# Mutating a nanobody against a Clostridium DUF3850 protein

The surface that the binder covers is a patch of strands and neighbouring loops on a DUF3850 domain-containing protein from Clostridium, with charged, polar and hydrophobic side chains lying close together. The binder is a nanobody, whose three variable loops are called CDR1, CDR2 and CDR3. All structures and binding changes here come from computation, and none was measured in the lab.

Target sequence: MEYKLNISEKDFNDIYFGRKKFLVRNDNIDFKIGDILILKEYENEKYTGNIMHRVITYIENNNAYLKEDFLILGIAEISKLYT

Starting nanobody: QVQLQESGGGLVQAGGSLTLSCAVSGLTLSTSDMGWFRQAPGKEREFVAAIRWSTGTTYYTDSVKGRFTISRDNAKNTVFLQMNSLKPEDTAVYYCAASFGIINLSETYEDNYDYWGQGTQVTVSS

Structure prediction before any mutation:
Amino acid sequence: MEYKLNISEKDFNDIYFGRKKFLVRNDNIDFKIGDILILKEYENEKYTGNIMHRVITYIENNNAYLKEDFLILGIAEISKLYT
Amino acid sequence: QVQLQESGGGLVQAGGSLTLSCAVSGLTLSTSDMGWFRQAPGKEREFVAAIRWSTGTTYYTDSVKGRFTISRDNAKNTVFLQMNSLKPEDTAVYYCAASFGIINLSETYEDNYDYWGQGTQVTVSS
């Protein structure tokens, strides 16, 4: 399944350059490991035109420190295929 | 090629009802979200309602809650907007929209929607 998620400019930059490898979300979406995330960069509620793709590799939703309906998504780069 | 065609717009008296339809072709709806937006004269286009095709989960802007209902017919690839208790403030061009992929329905940005219809005029007279 492919999902489009809006993320902040800071998160986009940190994920793009490999500093951040997860997302904390409350999208009311039943995510699965292996799902594809299309991450759209937003600044001040406006799409900047930048996107990237990531795969969900881990889901944390049984953590007493998470607010109800929040989860942590571990993410990784997707291998690219060129023709 | 993805096509969205709105229908059902028109002139209606305040307090009246109207049903909009949006027929969809060329898109796999089971992996999409659908929405309705509207644009009043001289204003920016604004979100009205959205539905997740696969589950029927809905989300509405506050000003239409309790008056408007979004629904779908799986067999006809059609989304509906039932508009009840119409007010002059509801006068606008109404646009049907569809996403490629699943989105967060509570994030009501137009940029979440990839495909758009041409719009249908709804005019509510006082």
């Amino acid at each position: 399944m492919e999902y489009k998620l809006n993320i902040s400019e800071k998160d986009f930059n940190d994920i793009y350059f490999g500093r951040k490898k997860f997302l904390v979300r409350n999208d009311n979406i039943d995510f699965k490991i292996g799902d594809i995330l299309i991450l759209k960069e937003y600044e001040n509620e406006k799409y900047t035109g930048n996107i990237m793709h990531r795969v969900i590799t881990y889901i944390e939703n049984n953590n007493a420190y998470l607010k109800e309906d929040f989860l942590i998504l571990g993410i990784a780069e997707i291998s690219k295929l060129y023709t | 090629q993805v096509q969205l065609q709105e229908s059902g717009g028109g002139l209606v008296q305040a307090g009246g009802s109207l049903t909009l339809s949006c027929a969809v072709s060329g898109l796999t709806l089971s992996t999409s979200d659908m929405g309705w937006f509207r644009q009043a004269p001289g204003k920016e286009r604004e979100f009205v309602a959205a539905i997740r095709w696969s589950t029927g989960t809905t989300y509405y802007t506050d000003s239409v809650k309790g008056r408007f209902t979004i629904s779908r017919d799986n067999a006809k690839n059609t989304v509906f907007l039932q508009m009840n208790s119409l007010k002059p403030e509801d006068t606008a061009v109404y646009y049907c929209a569809a996403s490629f992929g699943i989105i967060n329905l509570s994030e009501t940005y137009e940029d979440n929607y990839d495909y758009w219809g041409q719009g249908t005029q709804v005019t509510v007279s006082s």

Residues are numbered sequentially along each chain, without an antibody numbering scheme. Every mutation is in the binder, and each variant is compared with the parent, the best design up to that point.

## I103W

Problem: Is the I103W variant predicted to weaken or strengthen the binder's association with the target?

Solution: To weaken it. This CDR3 mutation trades a branched hydrophobic side chain for a much larger aromatic one. Neither the starting design nor the variant can be placed reliably on the target, so contacts cannot explain the drop.

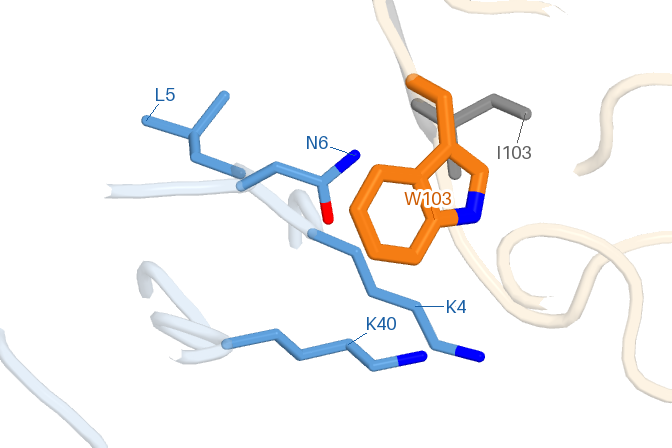
I103W beside target K4, L5, N6 and K40, with the old side chain in gray, the new one in orange and target residues in blue. Each close-up shows one of several predicted models, with close polar atoms joined by dashes; the text follows the consensus of the predictions, so the two can differ.

## D114Y

Problem: Determine whether predicted binding rises after D114Y.

Solution: No, it falls. Tyrosine removes a negative charge from CDR3 and adds a bulky ring. The binder's position is uncertain before and after, leaving open which change matters.

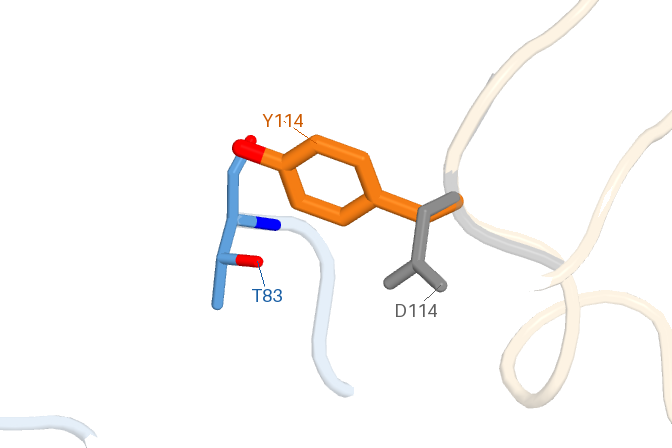
D114Y near target T83, with the old binder laid onto the new pose.

## E107Y

Problem: After E107Y, is the binder expected to bind more or less avidly?

Solution: Less avidly, it seems. Another acidic CDR3 residue gives way to an aromatic one, and again no dependable arrangement of the two proteins emerges to show why.

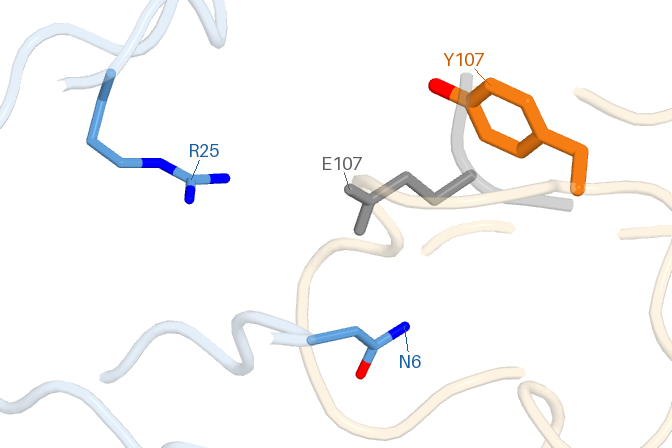
E107Y with target N6 and R25.

## D114R

Problem: For predicted binding, is D114R an upgrade or a downgrade?

Solution: A downgrade. Arginine reverses the charge, and the binding mode stays unresolved. Since tyrosine also loses here, the aspartate's negative charge may be useful.

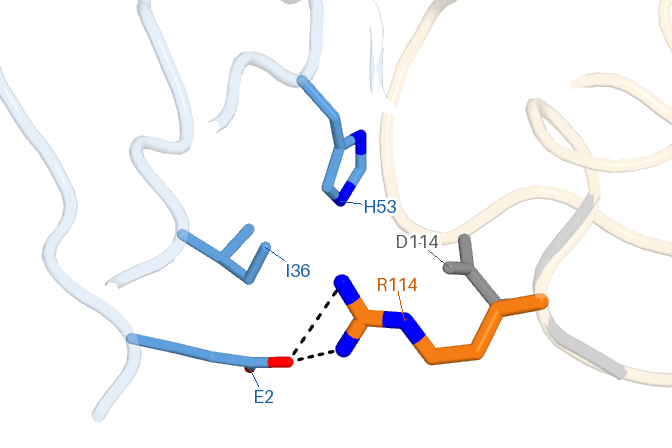
D114R near target E2, I36 and H53, with the old binder laid onto the new pose.

## Y109T

Problem: Does Y109T weaken or strengthen the modelled association?

Solution: It weakens it. Threonine keeps a hydroxyl at this CDR3 position but gives up the ring and its reach. Neither model is certain enough to tie the loss to a contact.

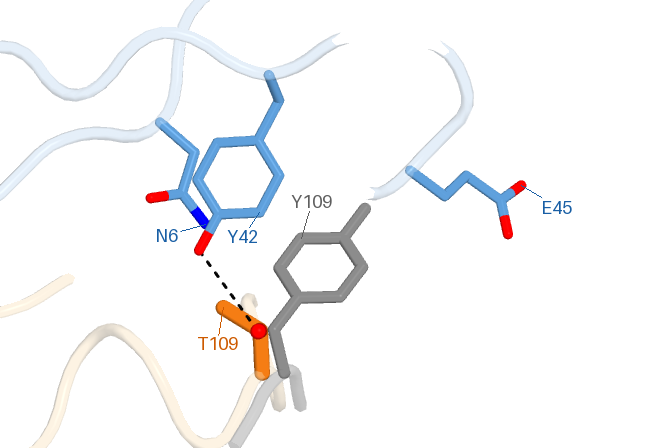
Y109T with target N6, Y42 and E45.

## D111I

Problem: Determine whether computed binding rises after D111I.

Solution: No, it falls. Replacing this CDR3 aspartate with a branched hydrophobic residue leaves the binder without a settled position, so the structures offer no explanation.

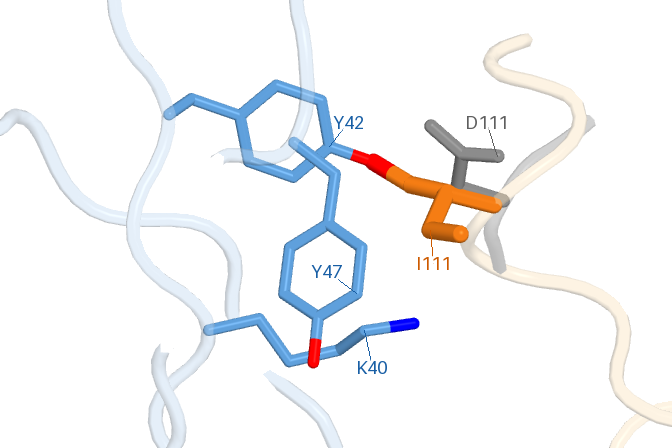
D111I with target K40, Y42 and Y47.

## D111F

Problem: After D111F, is the binder predicted to bind more or less avidly?

Solution: More avidly, it seems, and a credible complex now appears. F111 rests against target N6, K46 and Y47, and its backbone forms a hydrogen bond with target K40.

Isoleucine also removes the charge yet loses, so greasiness alone is an unlikely explanation. A broad, flat ring probably fits better against the target's tyrosine and the hydrocarbon stem of its lysine. The D111F variant becomes the parent.

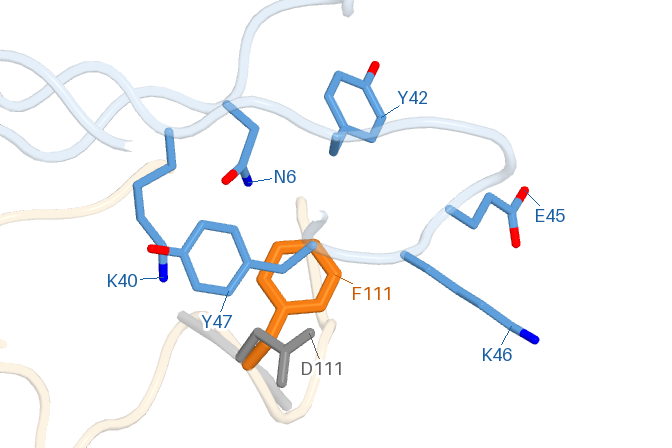
D111F with target N6, K40, Y42, E45, K46 and Y47.

## T31A

Problem: For modelled binding, is T31A an upgrade or a downgrade?

Solution: An upgrade. In CDR1, T31 lies against target M1, whereas the smaller alanine only grazes it. Meanwhile, binder I102 in CDR3 gains a hydrophobic contact with target I29. Trimming one loop may let another settle more closely. The parent now carries T31A+D111F.

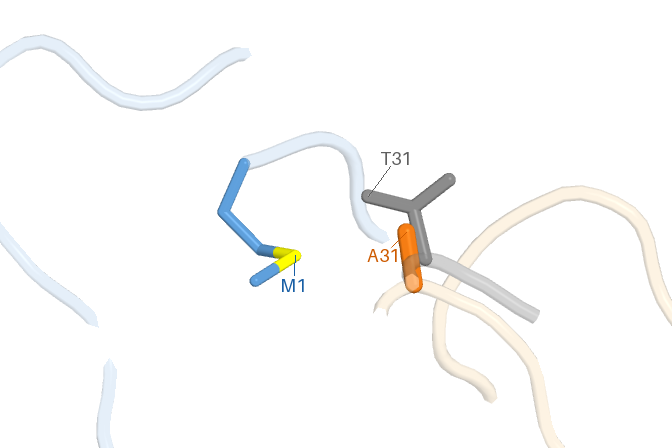
T31A with target M1.

## F100V

Problem: Is F100V expected to weaken or strengthen the association?

Solution: To weaken it greatly. F100, in CDR3, leans on target E2 while its backbone hydrogen-bonds to target K4. Valine keeps the backbone bond but loses E2, and binder I102 parts from target I29. The shorter side chain probably cannot support this stretch of the loop as the ring does.

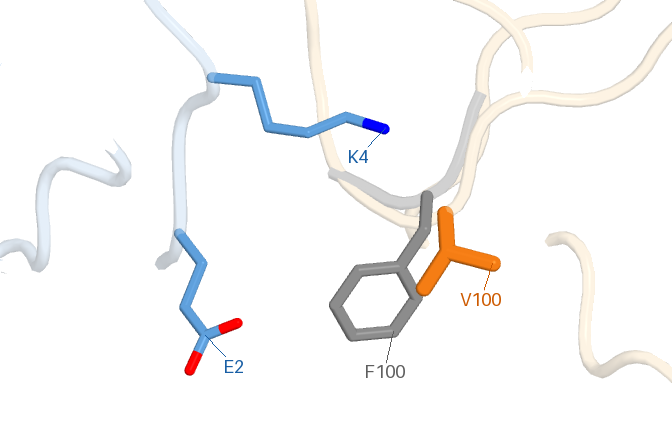
F100V with target E2 and K4.

## S99Y

Problem: Determine whether predicted binding rises after S99Y.

Solution: No, it falls sharply. S99 in CDR3 only brushes target K4, yet with tyrosine there the binder can no longer be placed with confidence. A residue that makes little contact may still have little room, and the large ring plausibly crowds the loop or the interface.

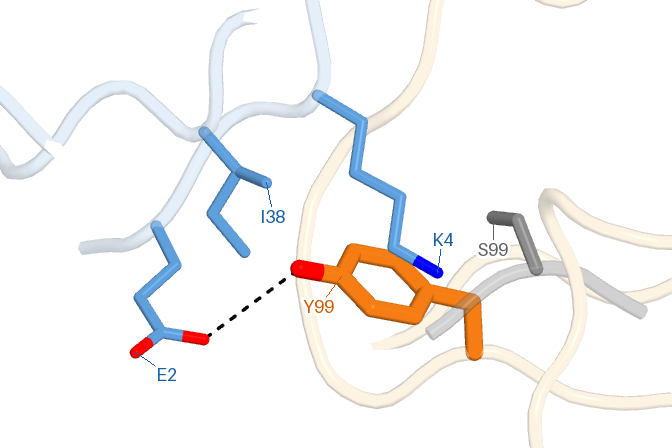
S99Y with target E2, K4 and I38.

## S99A

Problem: After S99A, does the modelled binder bind more or less avidly?

Solution: Less avidly, it seems. Alanine skims target K4 just as serine does, so the contacts do not account for the loss. Taken with the larger drop for tyrosine, this suggests that small size matters and that the hydroxyl adds something, perhaps by steadying the loop.

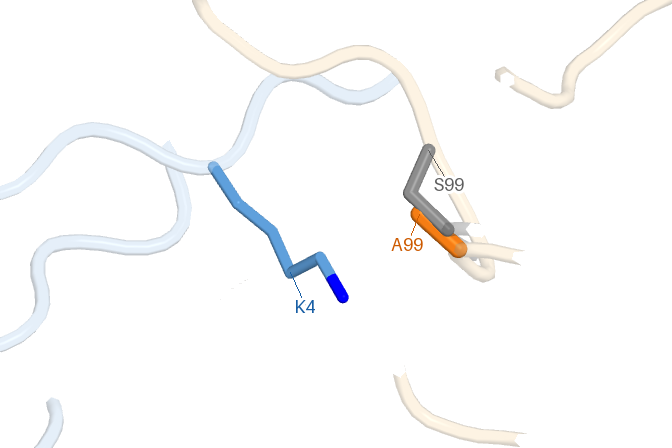
S99A with target K4.

## F100H

Problem: For computed binding, is F100H an upgrade or a downgrade?

Solution: An upgrade. Where phenylalanine simply lies against target E2, histidine forms a hydrogen bond with it, although the backbone bond to target K4 is no longer seen.

Histidine keeps a flat ring, which valine lacks, and adds a hydrogen-bond donor. That combination plausibly suits a glutamate neighbour better than a nonpolar ring does. The parent becomes T31A+F100H+D111F.

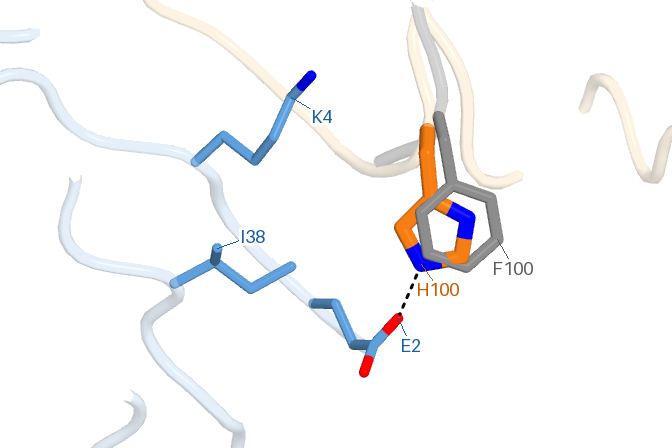
F100H with target E2, K4 and I38.

## R52I

Problem: Does R52I weaken or strengthen the predicted association?

Solution: It weakens it severely. R52 reaches from CDR2 to hydrogen-bond with the backbone of N28 in a target loop. Isoleucine is shorter and has no side-chain donor, and the variant's placement becomes unreliable. The arginine may be an anchor that helps orient the whole binder.

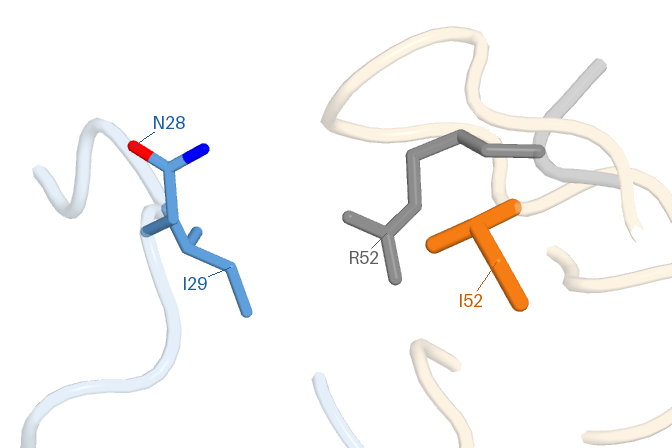
R52I with target N28 and I29.

## N104V

Problem: Determine whether modelled binding rises after N104V.

Solution: No, it falls. N104 in CDR3 both touches target D27 and hydrogen-bonds to it. Valine preserves the touch without the bond, and binder I102 loses its contact with target I29. The target's aspartate appears to prefer a polar partner to a nonpolar one of similar size.

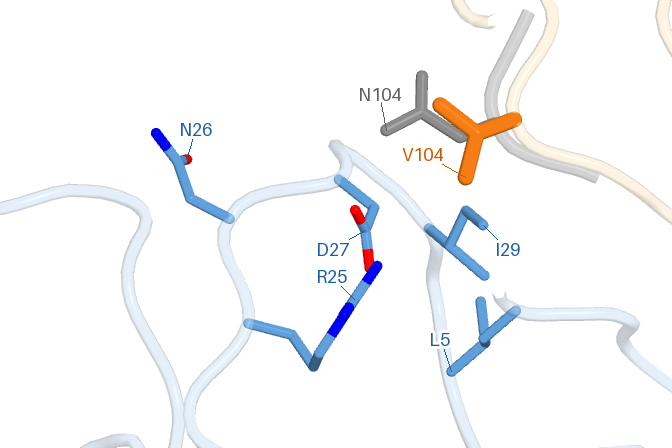
N104V with target L5, R25, N26, D27 and I29.

## Y109G

Problem: After Y109G, is the binder expected to bind more or less avidly?

Solution: Far less avidly, it seems. In this parent, Y109 nestles against target Y42 and E45. Glycine removes the side chain and makes the backbone more flexible, and no trustworthy complex remains. Threonine also loses here in the starting design, so the ring is probably what counts.

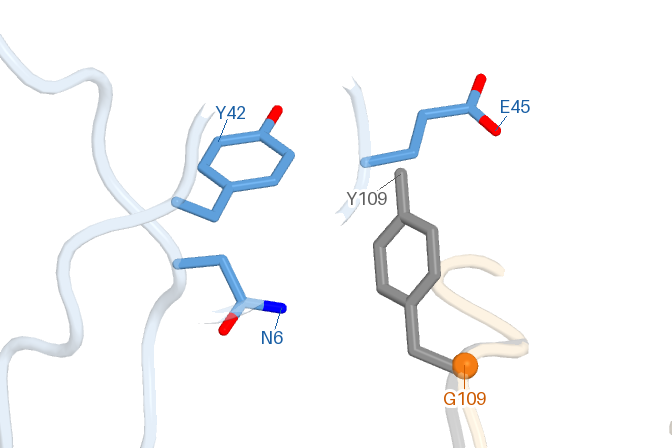
Y109G with target N6, Y42 and E45, the variant laid onto the earlier design's pose.

## N112D

Problem: For predicted binding, is N112D an upgrade or a downgrade?

Solution: A large downgrade. N112 in CDR3 hydrogen-bonds to target N6 and, through its backbone, to target K4. Aspartate has almost the same shape, yet the binding mode becomes uncertain. Exchanging an amide for a carboxylate removes a donor and adds a charge, either of which could upset the pairing with N6.

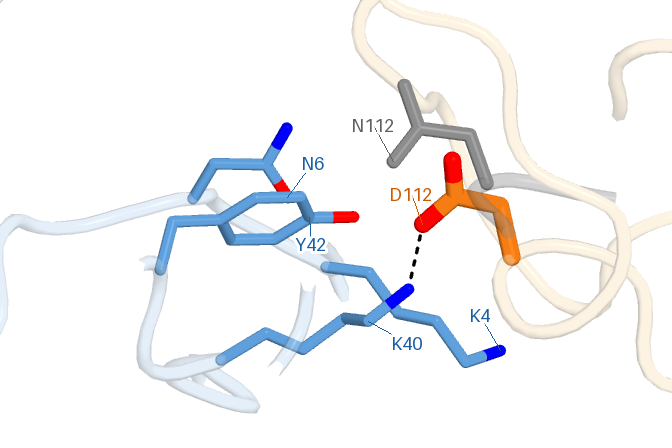
N112D with target K4, N6, K40 and Y42.

## H100D

Problem: Does H100D weaken or strengthen the computed association?

Solution: It weakens it greatly. The hydrogen bond to target E2 disappears. The backbone of D100 and binder S99 each gain a hydrogen bond to target K4, but binder N112 loses its backbone bond to that lysine, and binder I102 leaves target I29.

Aspartate probably repels E2 and, like valine, lacks a ring to lay against it. The new bonds apparently cannot compensate, and the parent keeps H100.

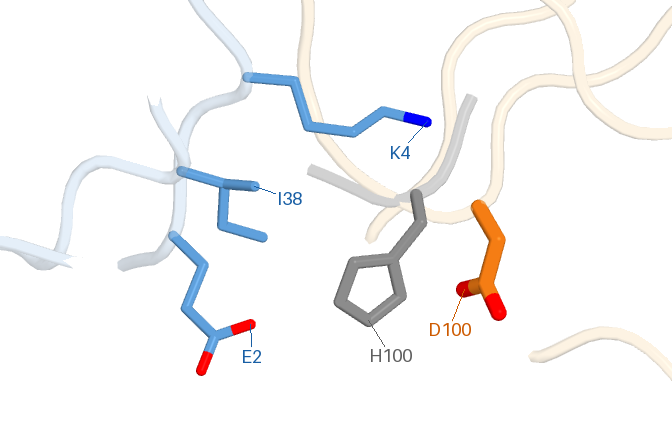
H100D with target E2, K4 and I38.

## The resulting design

The best design overall is T31A+F100H+D111F. It is predicted to bind far better than the starting nanobody, and its interface is modelled with confidence.

Final sequence: QVQLQESGGGLVQAGGSLTLSCAVSGLTLSASDMGWFRQAPGKEREFVAAIRWSTGTTYYTDSVKGRFTISRDNAKNTVFLQMNSLKPEDTAVYYCAASHGIINLSETYEFNYDYWGQGTQVTVSS

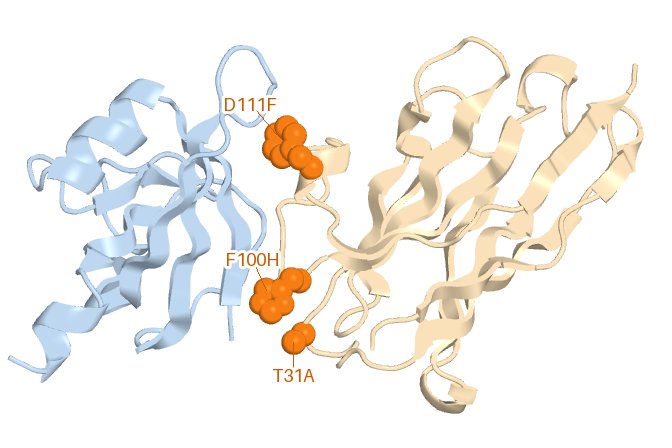
The whole final complex, with the target in pale blue, the binder in pale orange and the side chains that differ from the start as orange spheres.

## What this target wants from a binder

The predictions favor an interface carried mainly by CDR3. Binder I102 forms backbone-to-backbone hydrogen bonds with target E2 and K4, as a neighbouring strand would, while its side chain meets target M1, Y3 and I29. It is never mutated, but its I29 contact appears with one improvement and vanishes in several losses. Next door, binder I103 lies along target K4.

Rings are favored at three binder positions: phenylalanine at 111 against target N6, K46 and Y47, tyrosine at 109 against target Y42 and E45, and histidine at 100, hydrogen-bonded to target E2. Small residues do best at two others, serine at 99 and alanine at 31.

The remaining contacts call for matched polar groups. Binder R52 bonds to the backbone of target N28, binder N104 to target D27, and binder N112 to target N6 and K4. Binder D114 forms a salt bridge with target K4, which may explain why tyrosine and arginine lose there, although both are tried only in the starting design. Binder E107 bonds to target N6 and is preferred to tyrosine in that same background, despite sitting near the negative charge of target D27 in the final model.

In the binder, the predictions argue against bulk at 99, tryptophan at 103, aspartate at 100 or 112, nonpolar replacements at 52 or 104, and giving up the ring at 100, 109 or 111.